# Editing a minibinder against the RNA polymerase subunit RPABC2

A glycine lies on the face of a target helix, leaving a shallow spot in a site lined with tyrosines and alanines. The target is fungal RPABC2, a subunit shared by RNA polymerases I, II and III, and its partner here is a 64-residue minibinder. Every structure and binding outcome below comes from computation, and none is measured.

Target sequence: MESDSGISSNSSCEEYSEEEFVIVPETEPTKREADNRITSKYMTKYEKAYILGVRATQLSMNAPPMVEIGDLTDAYAIAEKELAEGKIPFILRRKLPDNTYEYWNIKEMIVPE

Starting binder: QDKMSLKELVALLKRAFGVNVPVPEGSEEEFRQMTPFEFVQKHQKLFSKINEKFLRHLLRELAQ

Folding the sequences together gives this model.
């Protein structure tokens, strides 16, 4: 007797294993979790790419720019200007290997060239 | 190893642009054999919900 039962579907693509870094909304600066931060003040290229992508998307959806834009119409160019001026209202949460977090305000980080 | 995997790229795109890009079976190996730009160009349909200019900028940042 043979039965062709039970399709165990694969789980769909994992949404997240908890991300190595994430944008959280800028909040009141409660930095007690990060007062002894050990990671570099230097933003990684992956973090930069992520931040610019998120911000450009918000701007394309009519989020108000945080800088003077003059003749700029390209959302990505506006986001780059915002990042360079430290006006992006984001906090970057970095997950460390020991399952603790550091919170970095974009304004306090050094952006890679 | 400097190059991120296709799964890592897809996760980053979801976090940055809010778009789930399905990873077809076997595509990870294909991704390793070409640049991210070439892969995106070849598989434009997978990435069609993401603004093409934004995707290009993101890939450029990752290539530095």
């Amino acid at each position: 007797m043979e039965s062709d039962s039970g399709i165990s579907s694969n789980s769909s693509c994992e949404e997240y294993s908890e991300e190595e870094f994430v944008i959280v909304p800028e909040t009141e600066p409660t930095k007690r979790e990060a007062d002894n931060r050990i990671t570099s003040k230097y933003m990684t290229k992956y973090e930069k790419a992520y931040i610019l992508g998120v911000r450009a998307t918000q701007l394309s959806m009519n989020a108000p720019p945080m800088v003077e834009i003059g003749d700029l119409t390209d959302a990505y160019a506006i986001a780059e200007k915002e990042l360079a001026e430290g006006k992006i209202p984001f906090i970057l949460r970095r997950k460390l290997p020991d399952n603790t977090y550091e919170y970095w305000n974009i304004k306090e980080m050094i952006v890679p060239e | 190893q400097d190059k991120m995997s296709l799964k890592e790229l897809v996760a980053l795109l979801k976090r940055a642009f809010g778009v789930n890009v399905p990873v077809p079976e076997g595509s990870e190996e294909e991704f390793r054999q070409m640049t991210p730009f070439e892969f995106v160009q070849k598989h434009q349909k997978l990435f069609s919900k993401i603004n093409e200019k934004f995707l290009r900028h993101l890939l450029r940042e990752l290539a530095q």

Each mutant makes one edit to the reference, meaning the best binder design so far.

## 1. Arg15Met

Against the target, the Arg15Met form is predicted to perform better than the starting binder. In binder helix 1, Arg15 rests against the target's Glu19, Phe21 and Tyr50 and hydrogen-bonds to the Phe21 backbone. Methionine gives up that bond but keeps the packing, so its slim side chain may suit the aromatic rings better than a broad guanidinium group. This mutant becomes the reference.

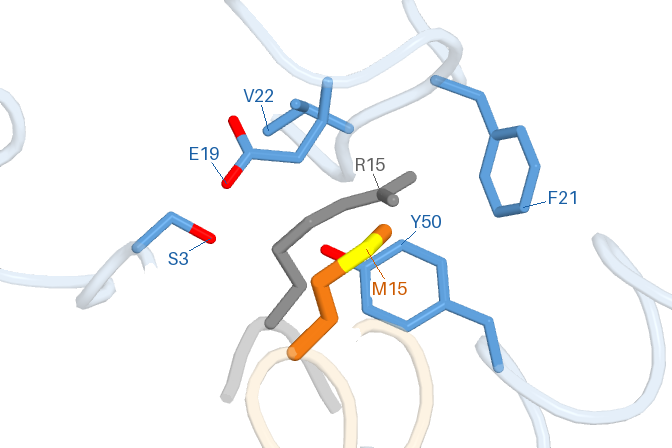
Arg15Met, with the old side chain in gray, the new one in orange and target residues, including Glu19, Phe21 and Tyr50, in blue. Each close-up shows one of several predicted models, with close polar atoms joined by dashes; a bond that most other predictions lack is treated as absent in the text.

## 2. Leu62Lys

If Leu62Lys goes ahead, the reference is expected to remain by far the better binder. Leu62, in binder helix 4, lies against the target's Tyr46 and Ala49, and its backbone hydrogen-bonds to target Lys45. The mutant cannot be placed reliably on the target, perhaps because it brings a positive charge onto a nonpolar patch beside Lys45.

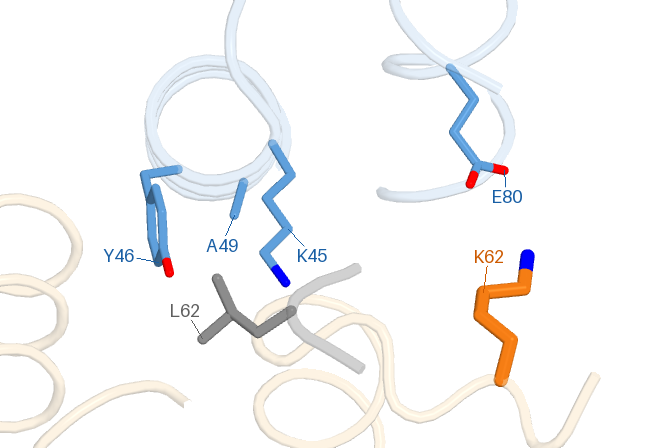
Leu62Lys, overlaid on the reference pose, with target Lys45, Tyr46 and Ala49.

## 3. Met15Lys

The computed outcome of Met15Lys for target engagement is essentially no change. Lysine keeps the packing with target Phe21 and Tyr50, adding a salt bridge to Glu19 and a hydrogen bond to the Phe21 backbone. Elsewhere, target Asp74 trades its salt bridge with binder Lys53 for a hydrogen bond with binder His57, and binder Phe54 loses touch with target Thr57. The gains and losses may cancel, and Met15 stays.

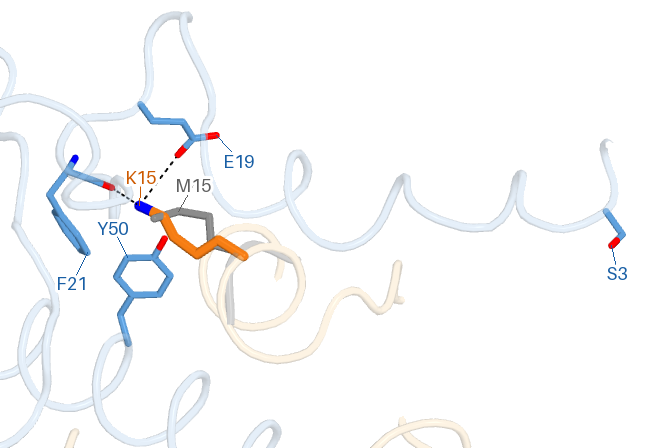
Met15Lys with target Glu19, Phe21 and Tyr50.

## 4. Lys7Asn

Predicted affinity for Lys7Asn is compromised. Neither residue at this helix 1 position keeps a lasting contact with the target, so the interface does not explain the loss. Asparagine's low helix propensity is one possible cause.

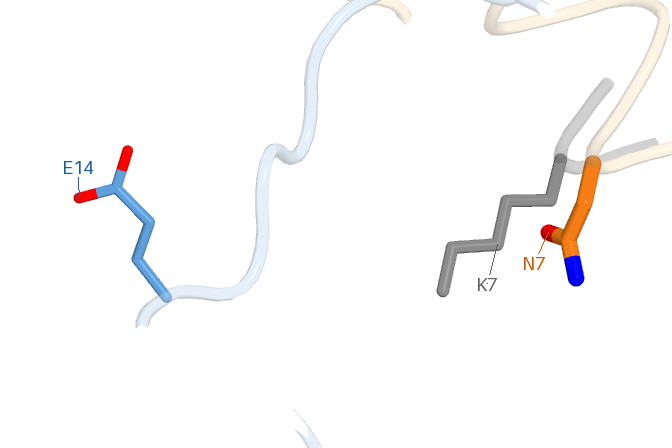
Lys7Asn with target Glu14.

## 5. Val10Asn

Val10Asn makes modelled binding much weaker. Neither side chain engages the target steadily, although binder Ala16, further along helix 1, shifts from target Tyr50 to Gly53. A polar replacement for valine may disturb the binder's own packing, but the contacts leave the cause open.

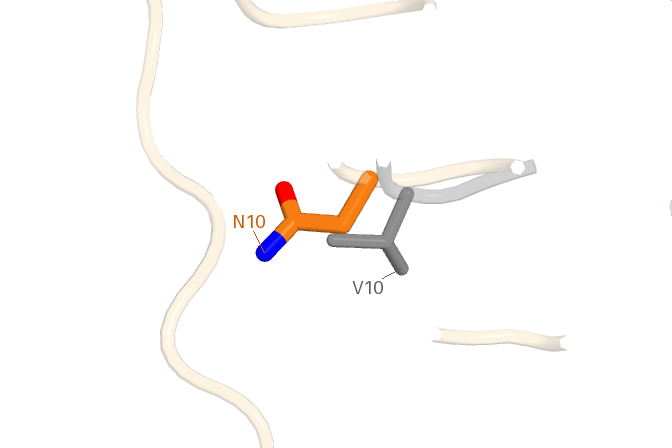
Val10Asn, with no target residue near enough to draw.

## 6. Met15Glu

If the binder undergoes Met15Glu, its complex is predicted to form far less readily. Methionine lies along the target's Glu19, Phe21 and Tyr50, whereas the glutamate mutant finds no dependable binding position. Since methionine, lysine and arginine all fit here, repulsion from Glu19 is a plausible reason.

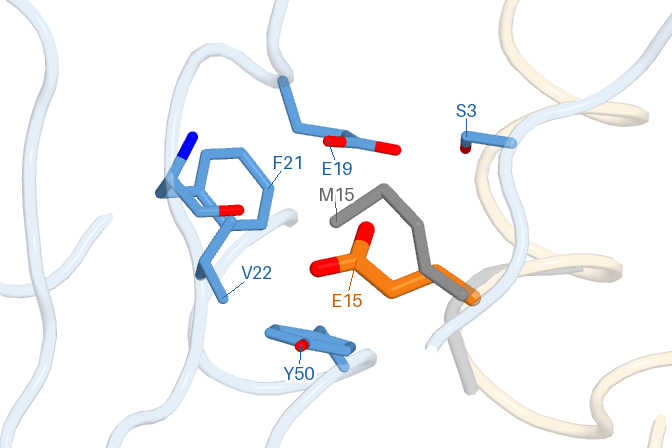
Met15Glu, overlaid on the reference pose, with target Glu19, Phe21 and Tyr50.

## 7. Ala16Lys

The Ala16Lys form is predicted to perform far worse than the reference. Ala16, in binder helix 1, sits against target Tyr50, and with lysine the arrangement of the complex becomes uncertain. The two helices probably approach too closely to admit a long side chain.

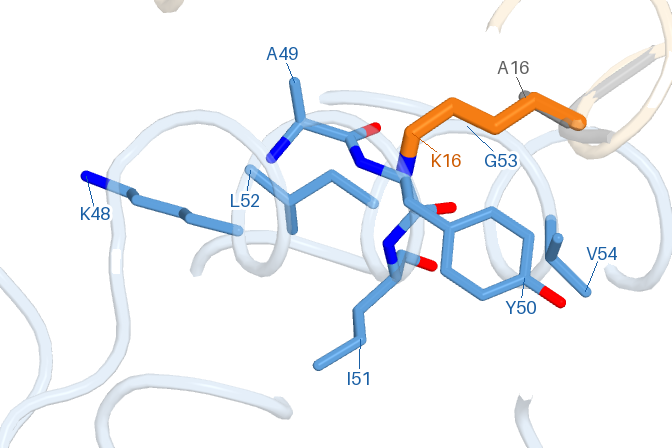
Ala16Lys, overlaid on the reference pose, with target Ala49, Tyr50, Gly53 and Val54.

## 8. Lys53Val

With Lys53Val, the reference is expected to stay well ahead as a binder. Lys53, in binder helix 4, forms a salt bridge with target Asp74, while the mutant yields no trustworthy complex. Valine cannot pair with that charge and is a poorer helix former, and either could contribute.

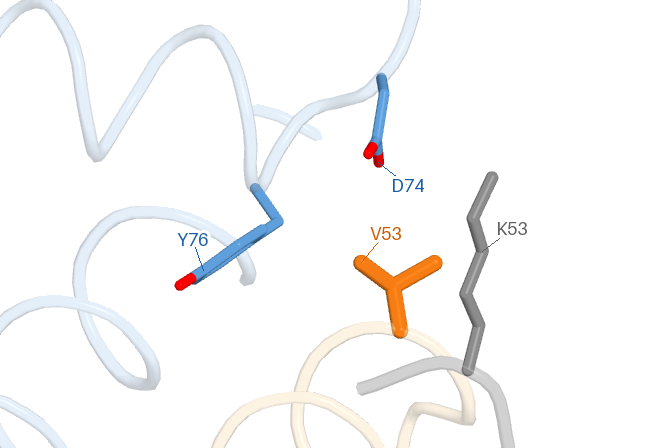
Lys53Val with target Asp74 and Tyr76.

## 9. Lys53Glu

For Lys53Glu, the computed outcome is a large loss of engagement. The salt bridge gives way to a negative charge near target Asp74, and a new contact between binder Leu58 and target Ala49 does not compensate. Together with the valine result, this suggests that the positive charge matters here.

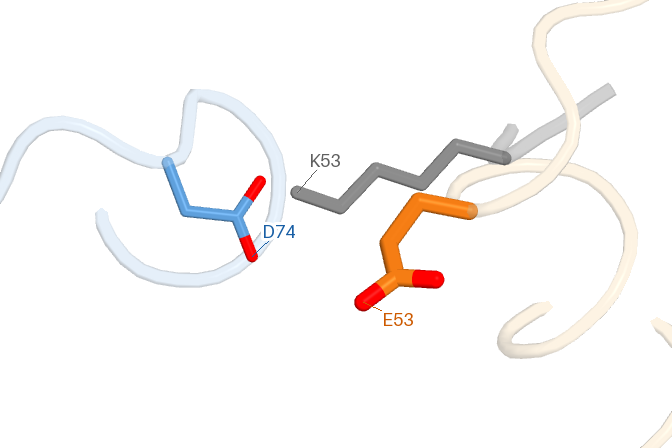
Lys53Glu with target Asp74.

## 10. Leu58Phe

Predicted affinity for Leu58Phe is greatly improved. Leu58, in binder helix 4, only grazes the target's Ala49 and Tyr76, whereas phenylalanine settles against Ala49. The larger ring probably fills space that leucine leaves open above the small alanine. The reference now carries Arg15Met + Leu58Phe.

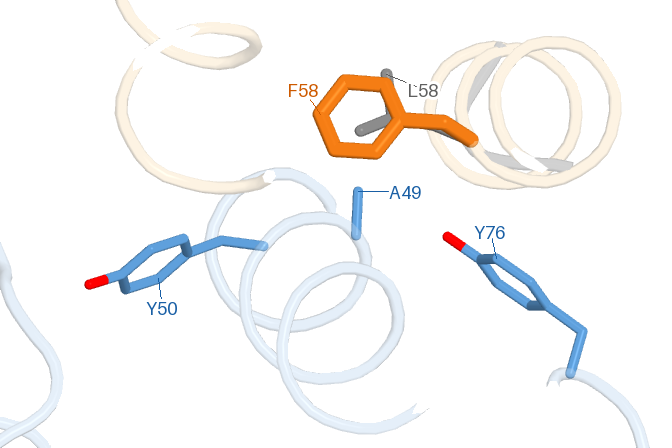
Leu58Phe with target Ala49, Tyr50 and Tyr76.

## 11. Phe17Lys

Phe17Lys makes computed binding far weaker. Phe17, in binder helix 1, covers target Gly53, and the lysine mutant has no well-defined placement. Glycine leaves the helix backbone exposed, a surface that likely suits a flat ring better than a flexible, charged chain.

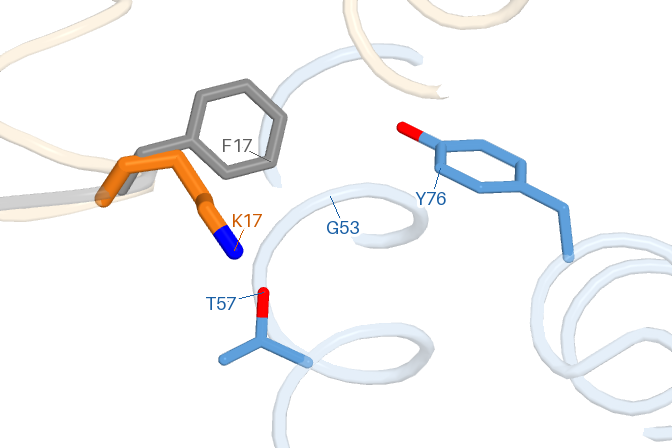
Phe17Lys, overlaid on the reference pose, with target Gly53, Thr57 and Tyr76.

## 12. Leu62Trp

After Leu62Trp, the complex is expected to form much less readily. Leucine's fit against the target's Lys45, Tyr46 and Ala49 is replaced by no convincing binding mode. Tryptophan is also hydrophobic, so its bulk or shape is the likelier problem.

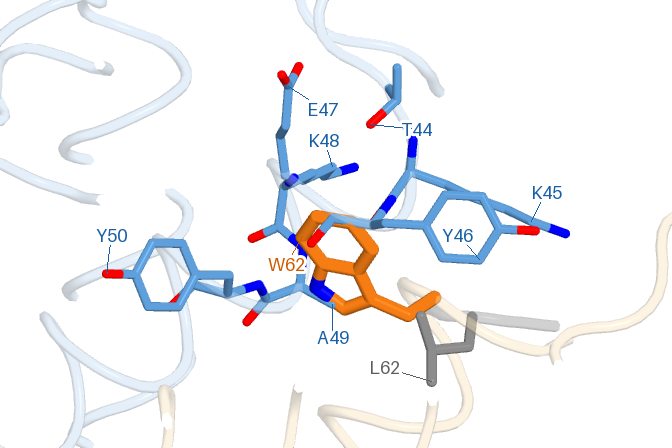
Leu62Trp, overlaid on the reference pose, with target Lys45, Tyr46 and Ala49.

## 13. His57Asn

The His57Asn form is predicted to perform about on a par with the reference. Both side chains reach from binder helix 4 to target Tyr76, which suggests that this contact does not require a ring. With no clear gain, His57 stays.

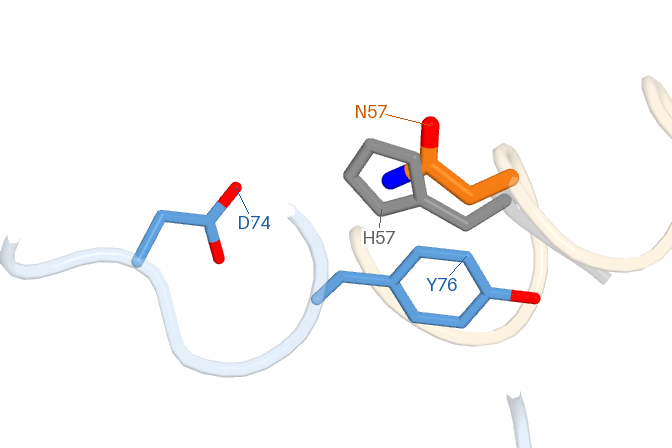
His57Asn with target Asp74 and Tyr76.

## 14. Glu61Ile

If Glu61Ile goes ahead, the reference is predicted to be outperformed. Glu61, in binder helix 4, touches the target's Lys48, Ala49 and Leu52, forming a salt bridge with Lys48 but lying near the like charge of target Glu80. Isoleucine keeps the packing and extends it to target Tyr76. Better nonpolar contact and relief from repulsion apparently outweigh the lost bridge, and the edit joins the reference.

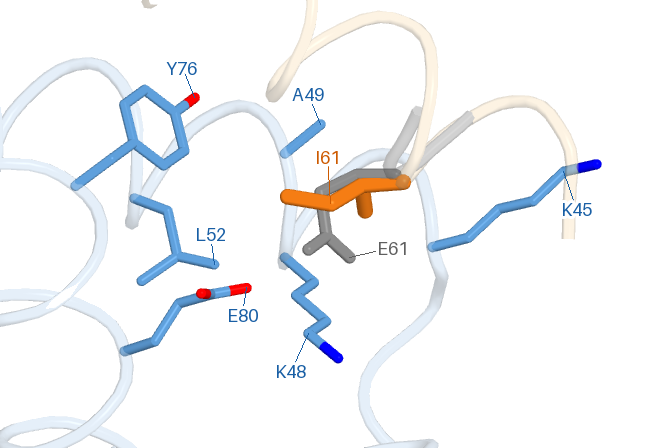
Glu61Ile with target Lys48, Ala49, Leu52, Tyr76 and Glu80.

## 15. Ala16Tyr

The modelled outcome of Ala16Tyr is a steep loss of engagement. Alanine tucks against target Tyr50, but the tyrosine mutant cannot be positioned with confidence. An aromatic ring fares poorly here, as lysine does, which points to a shortage of room.

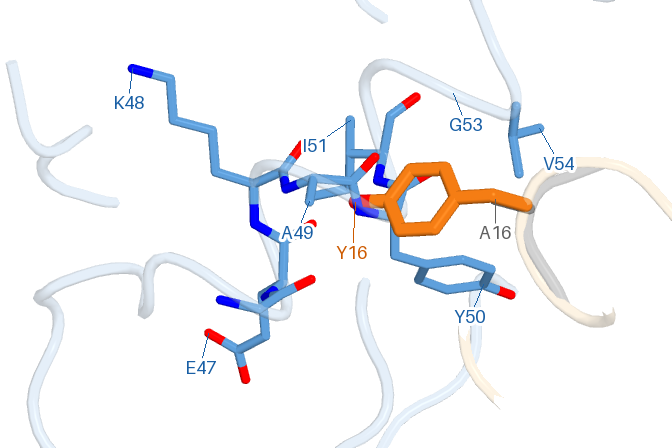
Ala16Tyr, overlaid on the reference pose, with target Ala49, Tyr50 and Gly53.

## 16. Leu62Phe

Predicted affinity for Leu62Phe is severely compromised. Phenylalanine contacts the target's Lys45, Tyr46 and Ala49, but the backbone hydrogen bond to Lys45 disappears, and binder Ile61 exchanges target Leu52 for Lys45. The ring may push the end of helix 4 out of position.

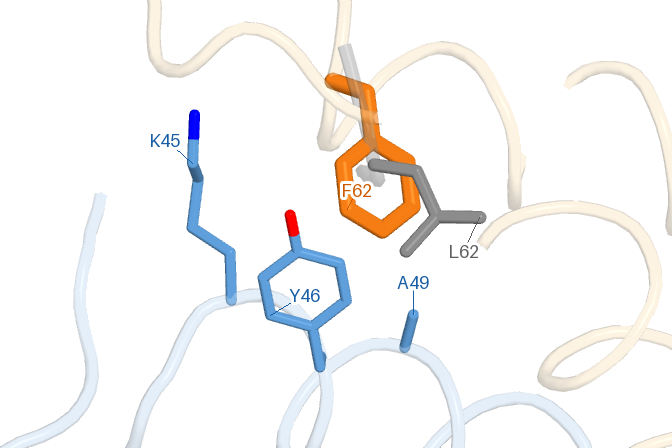
Leu62Phe with target Lys45, Tyr46 and Ala49.

## What this target wants from a binder

The best design in the series is Arg15Met + Leu58Phe + Glu61Ile, with a confidently modelled interface and far better predicted binding than the start.

Final binder: QDKMSLKELVALLKMAFGVNVPVPEGSEEEFRQMTPFEFVQKHQKLFSKINEKFLRHFLRILAQ

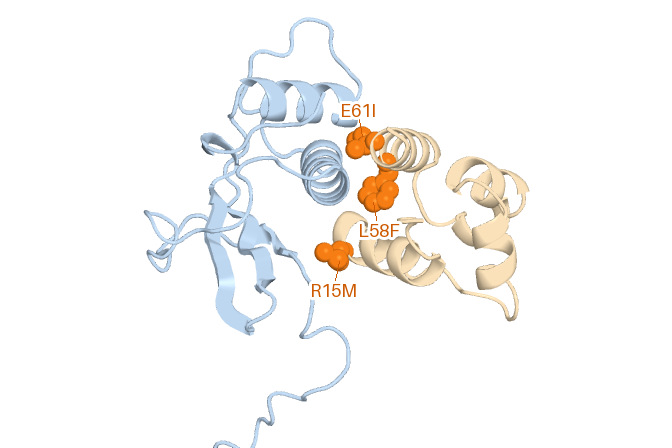
The final complex, with the target in pale blue, the binder in pale orange and the side chains changed by Arg15Met + Leu58Phe + Glu61Ile as orange spheres.

The predictions favor a largely nonpolar face built from two binder helices. On helix 1, position 15 suits methionine or lysine against target Phe21 and Tyr50, position 16 does best as a small alanine, and Phe17 supplies a ring over target Gly53. Binder Met4 and Leu12 also touch target Tyr46 and Phe21, respectively, but are untested.

On helix 4, the predictions favor phenylalanine at 58, isoleucine at 61 and leucine at 62, all gathered around target Ala49, while position 57 accepts histidine or asparagine. Lysine is preferred at 53, although its salt bridge to target Asp74 is absent from the final model. That model pairs binder Arg60 with target Glu80 and spreads binder Phe54 across target Ala56, Thr57, Ser60, Ala75 and Tyr76, though no edit probes either position.

The predictions argue against negative charge at binder positions 15 and 53, lysine at 17 or 62, large side chains at 16 and aromatic rings at 62. They also disfavor asparagine at 7 and 10, even though neither position holds a steady contact with the target.